# Side-chain chemistry at a nanobody interface with RelE

The site considered here on RelE, an mRNA interferase from Pseudomonadota, poses a mixed chemical problem. Its largely helical surface places aliphatic and aromatic side chains beside acidic and basic ones, so a binder must cover nonpolar surface while accommodating the polar groups around it. The binder is a 119-residue nanobody (VHH). All structures and outcomes below are computed, and none rests on a binding measurement.

Target sequence: MTIYSLDIPEVVRDELYALDYSVAERFVKKLRKILHNPHVPKNKLRGLPNCYKIKLRDDGIRGVYQVHDQEITVLLIAVCKRDKSAVYETAKDRL

Starting nanobody: QVQLVESGGGLVQAGGSLRLSCAASGITFGNYFAGWYRQAPGKERELVAGISGSGSTQYYADSVKGRFTISRDNAKNTVYLQMNSLKPEDTAVYYCAALVFDESARRYWGQGTQVTVSS

Here is the predicted structure of the unmutated complex.
């Protein structure tokens, strides 16, 4: 079982570090699960190559990541609070 | 390599105060959430206080609100827990933690420091 590395651009780091501690803790737990198994068919996004959604439903957090299998890397593209259409458009702009 | 080193624990009388320090290295300041956890004998480790990377937001467990204050000094890359009005039930090993969005997306732990509050 291959564990993927996480690649987080600085703009996304800023988005993550704006979260509250408890939300960030839950998000880290979810990211770790993704790094062990990043291809989640039910979350695959159409129109964005190898991109998947990630969400913390109770916290209103939405994210998009892209899987790079050759580099064994998960690239975190966007994270935002409350507006999933915004996170999708942001991900499109960053790809 | 991320390392967290706690200090400031010890024995104190009920009603007393202690200040815990956690010196962080191997991570860029502002790029981690910091937290203090505690674990009493026979109990699970629990989050006591947390602070955002900027220091702008804090979390406190209900059992310590009004008595404990978490803070951080960005210039020293150090996180503090000021513990006032200590009670015997605060007796535990206290752990500093850093929640880091690095390539592994993980929480890092210090070695722990014992706090003992006698009646």
């Amino acid at each position: 079982m291959t564990i993927y590395s996480l690649d987080i651009p600085e703009v996304v780091r800023d988005e993550l570090y704006a979260l509250d501690y408890s939300v960030a803790e839950r998000f880290v737990k979810k990211l770790r699960k993704i790094l062990h198994n990043p291809h989640v068919p039910k979350n695959k996004l159409r129109g964005l190559p190898n991109c998947y959604k990630i969400k913390l439903r109770d916290d209103g957090i939405r994210g998009v990541y892209q899987v790079h299998d050759q580099e064994i890397t998960v690239l975190l593209i966007a994270v935002c609070k409350r507006d999933k259409s915004a996170v999708y458009e942001t991900a499109k702009d960053r790809l | 390599q991320v390392q967290l080193v706690e200090s400031g624990g010890g024995l104190v009388q009920a009603g007393g105060s202690l200040r815990l320090s956690c010196a962080a290295s191997g991570i860029t300041f502002g790029n981690y959430f910091a937290g203090w956890y505690r674990q009493a004998p026979g109990k699970e480790r629990e989050l006591v206080a947390g602070i955002s990377g900027s220091g702008s937001t804090q979390y406190y467990a209900d059992s310590v609100k009004g008595r404990f204050t978490i803070s951080r000094d960005n210039a020293k890359n150090t996180v503090y827990l000021q513990m006032n009005s200590l009670k015997p039930e605060d007796t535990a090993v206290y752990y500093c933690a850093a929640l880091v969005f690095d390539e592994s997306a993980r929480r890092y732990w210090g070695q722990g420091t014992q706090v003992t509050v006698s009646s």

Residues are numbered sequentially along each chain, without an antibody numbering scheme. Each step mutates the reference, meaning the best design up to that point, and is compared with it.

In the starting model, binder F33 in CDR1 lies over the target stretch from L16 to A24, while framework residues Y37 and L47 meet target Y21. From CDR3, L99, F101 and A105 contact the helix running through target A24, V28 and L31, and the backbone of binder E103 pairs with that of target L6.

## CDR3 and the flank of CDR2

Step 1. The predicted affinity conferred by T57K/R107L exceeds that of the reference. In CDR2, T57 only grazes target D20, whereas the longer, positively charged K57 forms a salt bridge with it and donates a hydrogen bond to the backbone of target A18. In CDR3, R107 gives up a salt bridge with target E25, and the leucine makes only light contact with target Y21 and E25. The new lysine contacts are a plausible source of the gain, but the mutations are not tested separately. Both are carried forward.

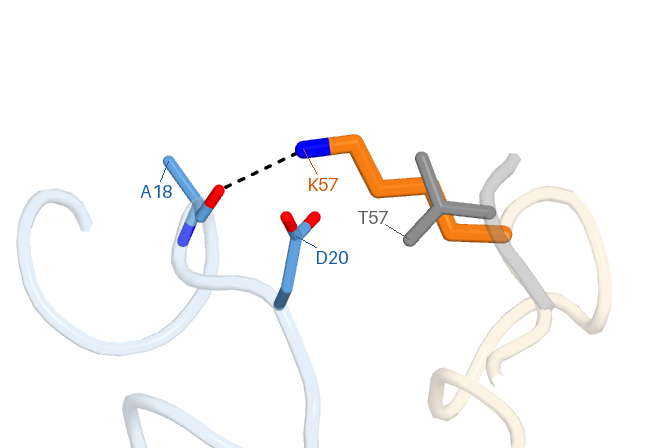
T57K beside target A18 and D20, with the old side chain in gray, the new one in orange and target residues in blue. Each close-up shows one of several predicted models, with close polar atoms joined by dashes; the text goes by what most predictions agree on, which may be fewer bonds.

Step 2. Following F101V, the target is predicted to be bound far worse than by the reference. The F101 ring in CDR3 rests against a nonpolar patch formed by target L16, A24, F27, V28 and L31, and its backbone hydrogen-bonds to target R13. The valine variant cannot be placed reliably on the target. Valine is also hydrophobic, but it is probably too short to span this patch. F101 is retained.

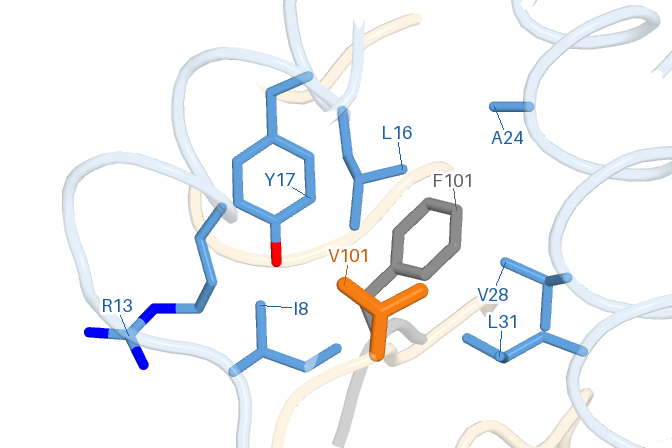
F101V among target I8, R13, L16, Y17, A24, V28 and L31.

Step 3. As a result of A105G/R106K, computed affinity decreases sharply. In the reference CDR3, A105 contacts target L31, and R106 lies along target R32 despite their like charges. No dependable complex emerges for the variant. Glycine removes a methyl group and may loosen the loop, while lysine keeps the charge but lacks the flat guanidinium group that lets arginines stack. Either could contribute, and neither is kept.

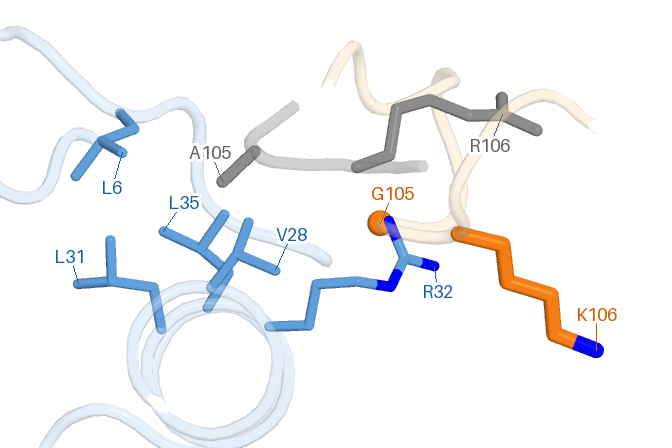
A105G/R106K laid onto the earlier design's pose, with target L6, V28, L31, R32 and L35.

Step 4. A97Y yields a binder that is expected to grip the target much less firmly than the reference does. A97, at the base of CDR3, makes only marginal contact with target Y21, and the tyrosine variant has no well-defined binding mode. A large ring here may crowd target Y21 or disturb the binder's own packing. The alanine stays.

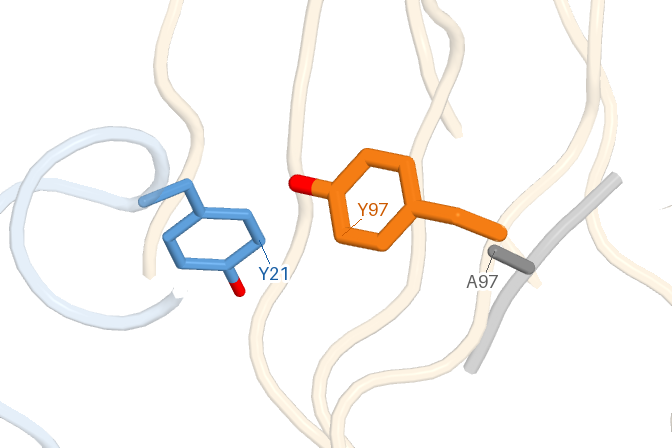
A97Y next to target Y21.

Step 5. For E103S/R106Q, the prediction is that binding holds at about the reference level. S103 keeps the main-chain hydrogen bond that E103 makes with target L6, as expected of an interaction that does not use the side chain. Q106 removes the like-charge pairing with target R32 but also most of the packing, and merely brushes target V28 and R32. These effects may offset one another. The reference is unchanged.

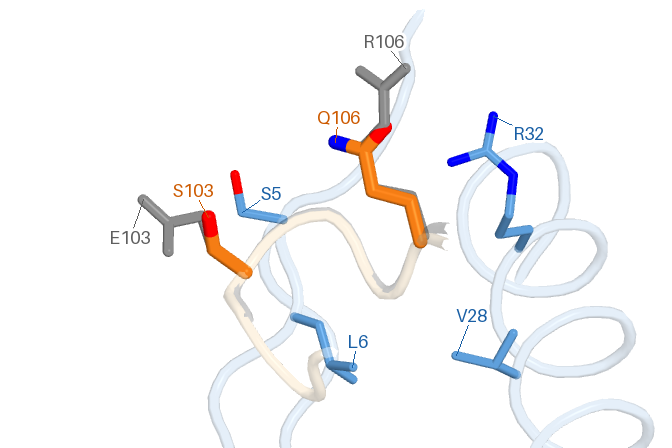
E103S/R106Q with target S5, L6, V28 and R32.

## CDR1 and CDR2 around target Y17

Step 6. F33N, compared with the reference, is predicted to enhance affinity for the target. F33 in CDR1 covers target Y17, L19, Y21 and A24. The smaller asparagine keeps contact with target Y17 and Y21 and adds a hydrogen bond to the backbone of target L16.

CDR2 engages as well: binder S52 now contacts target A18, and binder G53 and S54 form main-chain hydrogen bonds with target Y17. The likely explanation is that removing the ring lets both loops settle closer, exchanging some nonpolar contact for well-aligned polar bonds. F33N joins the reference.

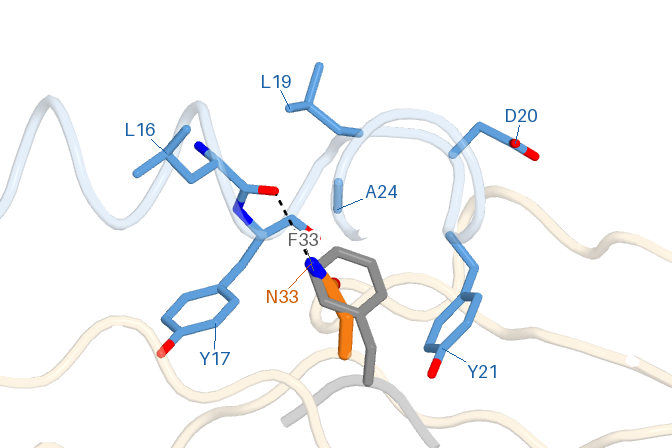
F33N with target L16, Y17, L19, D20, Y21 and A24.

Step 7. The modelled affinity conferred by S52T trails that of the reference. S52 in CDR2 sits against target A18, whereas threonine makes only glancing contact with target Y17 and L19. The hydrogen bond from binder N33 to target L16 disappears, as do those from binder G53 and S54 to target Y17. The added methyl group appears to be enough to upset this close fit, and serine is retained.

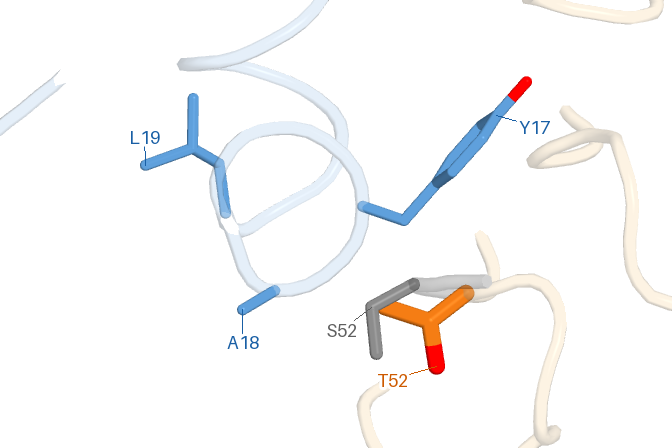
S52T near target Y17, A18 and L19.

Step 8. Following N33F/L107F, the target is expected to be bound worse than by the reference. F107 in CDR3 turns the light contacts of leucine into packing against target E25, V28 and K29. The restored F33 again covers target Y17, L19, Y21 and A24, but the bond to target L16 is lost, along with the CDR2 contacts to target Y17 and A18. This mirrors step 6 and points to position 33, leaving the separate effect of L107F unknown. Neither mutation is adopted.

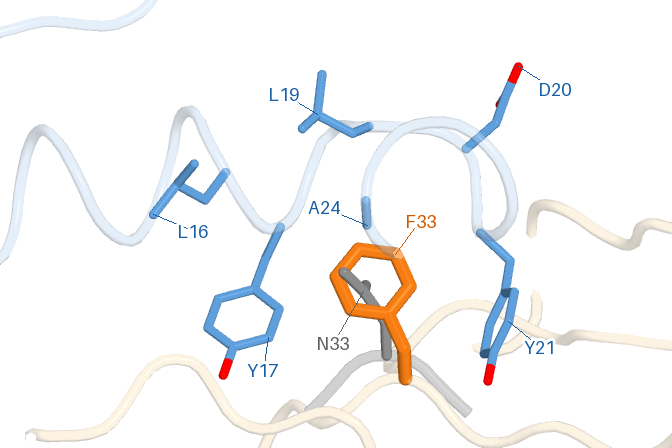
N33F with target L16, Y17, L19, D20, Y21 and A24.

Step 9. As a result of N31V/A34V, predicted affinity decreases. The direct contacts of these CDR1 positions hardly change: V31 keeps the packing and backbone hydrogen bond that N31 makes with target Y17, and residue 34 remains at the fringe of target Y21. However, binder N33, which lies between them, loses its bond to target L16. The branched valines may shift the loop, although their effects cannot be separated. The reference stands.

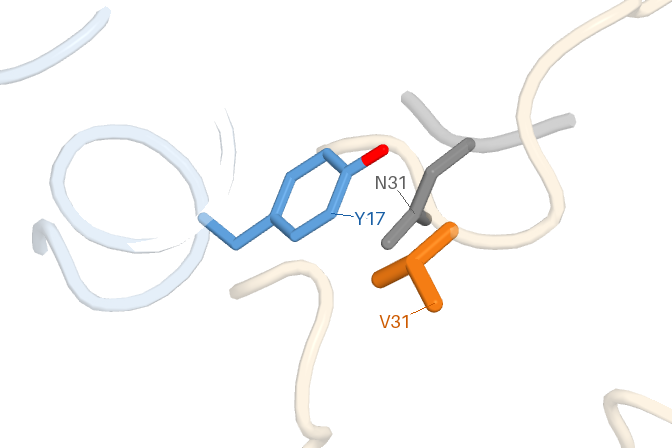
N31V against target Y17.

## The helical face at target Y21 to V28 and its margins

Step 10. L99W yields a binder predicted to grip the target far less firmly than the reference does. L99 in CDR3 fits against target Y21, A24, E25 and V28, and with tryptophan no credible bound arrangement is found. The indole is probably too bulky for a position already so close to the helix. The mutation is discarded.

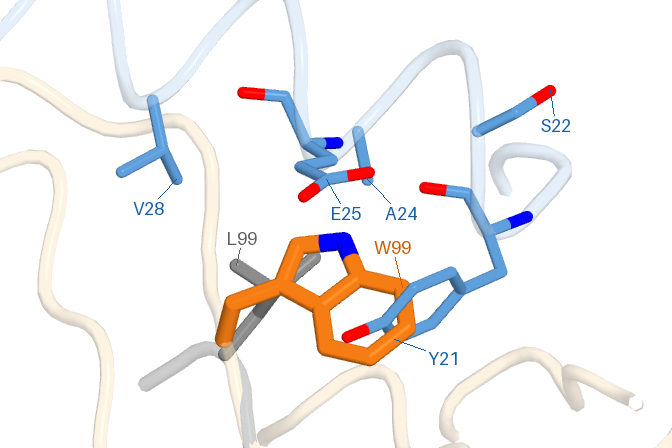
L99W laid onto the earlier design's pose, with target Y21, S22, A24, E25 and V28.

Step 11. In the case of F29Y, computed binding is essentially the same as for the reference. F29 in CDR1 contacts target R13, whereas the tyrosine has no persistent contact with the target. That the loss carries no evident cost suggests a peripheral interaction. The reference keeps F29.

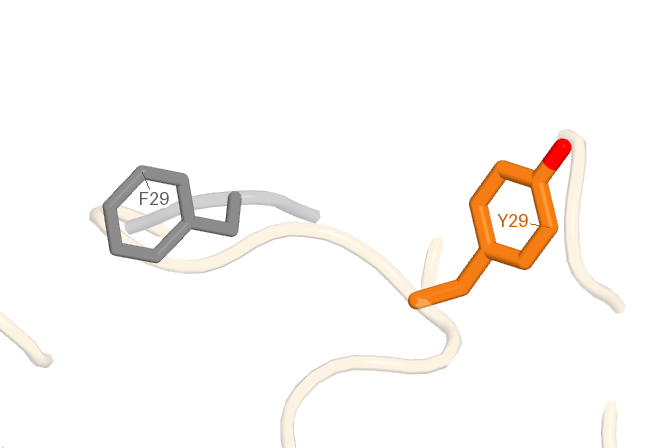
F29Y, with the old binder laid onto the new pose and no target residue close enough to be drawn.

Step 12. L99V, compared with the reference, is predicted to enhance affinity. Valine reaches the same target residues as leucine: Y21, A24, E25 and V28. The differences lie nearby, where binder N33 gains contact with target A24, and binder F101 gains target F27 while losing target I8. A more compact hydrophobic side chain may let these neighbours seat better, which also fits the result with tryptophan. L99V is carried forward.

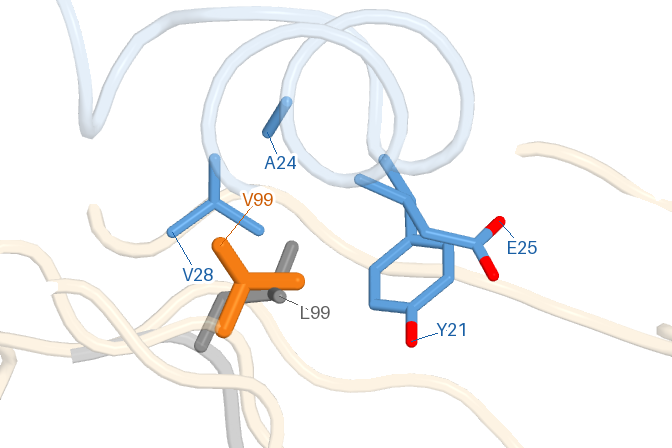
L99V against target Y21, A24, E25 and V28.

Step 13. The predicted affinity conferred by Y59E roughly equals that of the reference. Y59 in CDR2 has no stable target contact. Glutamate hydrogen-bonds to the backbone of target Y21 and S22 and to the S22 side chain, and binder A105 gains contact with target L31. However, E59 also brings a negative charge close to target D20. Repulsion and the cost of desolvating the carboxylate may cancel the new bonds, and Y59 is retained.

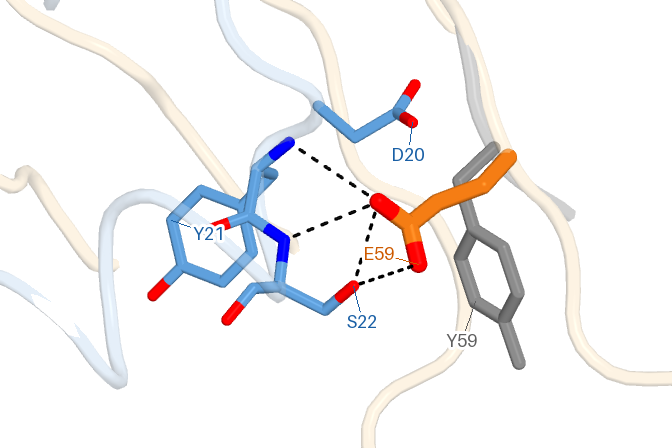
Y59E beside target D20, Y21 and S22.

## Contacts across the CDR loops

Step 14. Following N31L/Y59R, the target is predicted to be bound much more weakly than by the reference. N31 in CDR1 contacts target Y17 through packing and a backbone hydrogen bond, while Y59 in CDR2 is not engaged. Arginine might seem suited to the nearby target D20, but the variant gives no trustworthy pose, so contacts cannot explain the result. Both variants that place a hydrophobic residue at position 31 fare worse, though each carries a second mutation. The reference is unchanged.

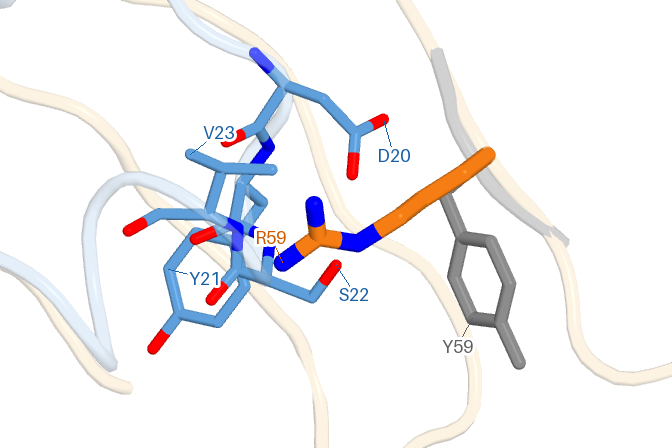
Y59R laid onto the earlier design's pose, with target D20, Y21, S22 and V23.

Step 15. As a result of G35F/A105W, modelled affinity falls steeply. G35 in CDR1 lies at the edge of target Y21, and A105 in CDR3 lightly touches target L6, V28, L31, R32 and L35. The position of the variant on the target is unresolved. Light contact need not mean spare room, and either large ring could cause crowding. Neither is kept.

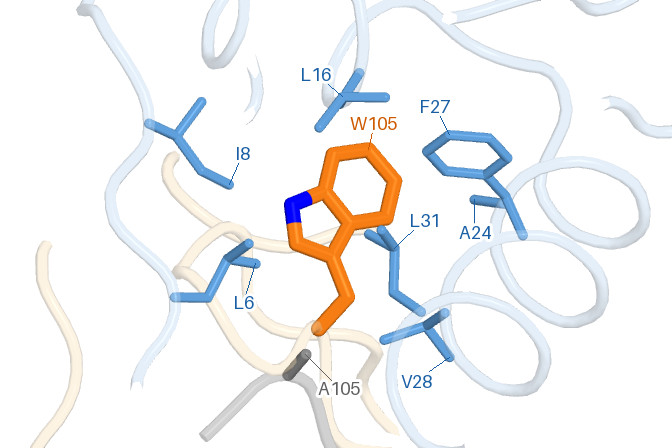
A105W laid onto the earlier design's pose, with target L6, I8, L16, A24, F27, V28 and L31.

Step 16. G53V/V99D yields a binder expected to grip the target far less firmly than the reference does. G53 in CDR2 pairs its backbone with that of target Y17, and V99 in CDR3 lies against target Y21, A24, E25 and V28. The variant again lacks a reliable complex. Valine may obstruct the backbone pairing, and aspartate would put a negative charge on a partly nonpolar surface beside target E25. The blame cannot be divided, and both mutations are dropped.

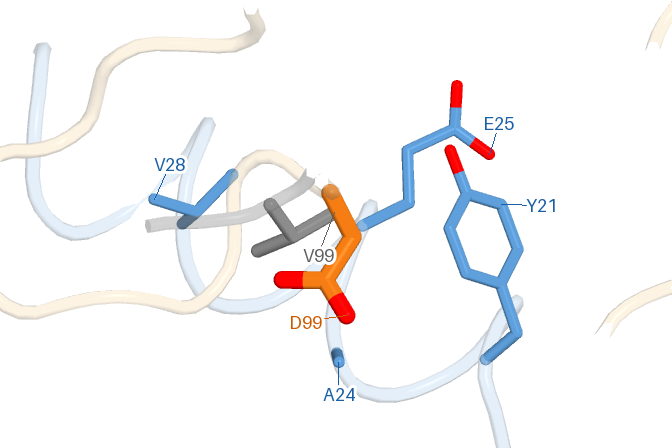
V99D laid onto the earlier design's pose, with target Y21, A24, E25 and V28.

## The complete interface

The best design overall is that of step 12, which carries F33N/T57K/L99V/R107L. It is predicted to bind far better than the starting nanobody, and its interface is modelled with confidence.

Final nanobody: QVQLVESGGGLVQAGGSLRLSCAASGITFGNYNAGWYRQAPGKERELVAGISGSGSKQYYADSVKGRFTISRDNAKNTVYLQMNSLKPEDTAVYYCAAVVFDESARLYWGQGTQVTVSS

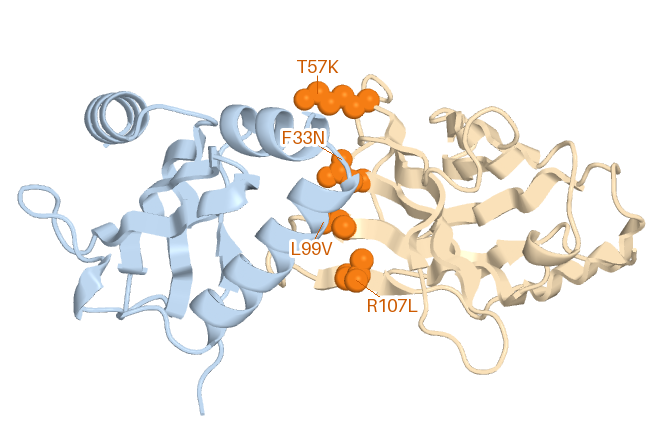
The whole final complex, with the target in pale blue, the binder in pale orange and the side chains that differ from the start as orange spheres.

The predictions favor a large aromatic side chain at binder position 101, covering target L16, Y17, A24, F27, V28 and L31, and a compact hydrophobic one at position 99, where valine is preferred to leucine. Around target L16 to A18, they favor a close polar fit: asparagine at binder position 33, serine at 52, and main-chain bonds to target Y17 from binder N31, G53 and S54.

Binder Y37 and L47, left unmutated, meet target Y21, and binder position 103 pairs with target L6 through its backbone, with either glutamate or serine. Lysine at 57 and leucine at 107 are favored as a pair. In the final model, however, K57 simply rests against target D20, near the like charge of target K81, so its initial salt bridge should not be assumed to persist.

The predictions argue against shrinking binder F101 to valine and against added bulk at binder positions 33, 52, 97 and 99. Paired mutations also counsel caution, less conclusively, over hydrophobic residues at 31, large rings at 35 and 105, loss of the glycine at 53, and a negative charge at 99. Overall, they favor side chains that cover the nonpolar patch while leaving CDR1 and CDR2 room to reach the target backbone.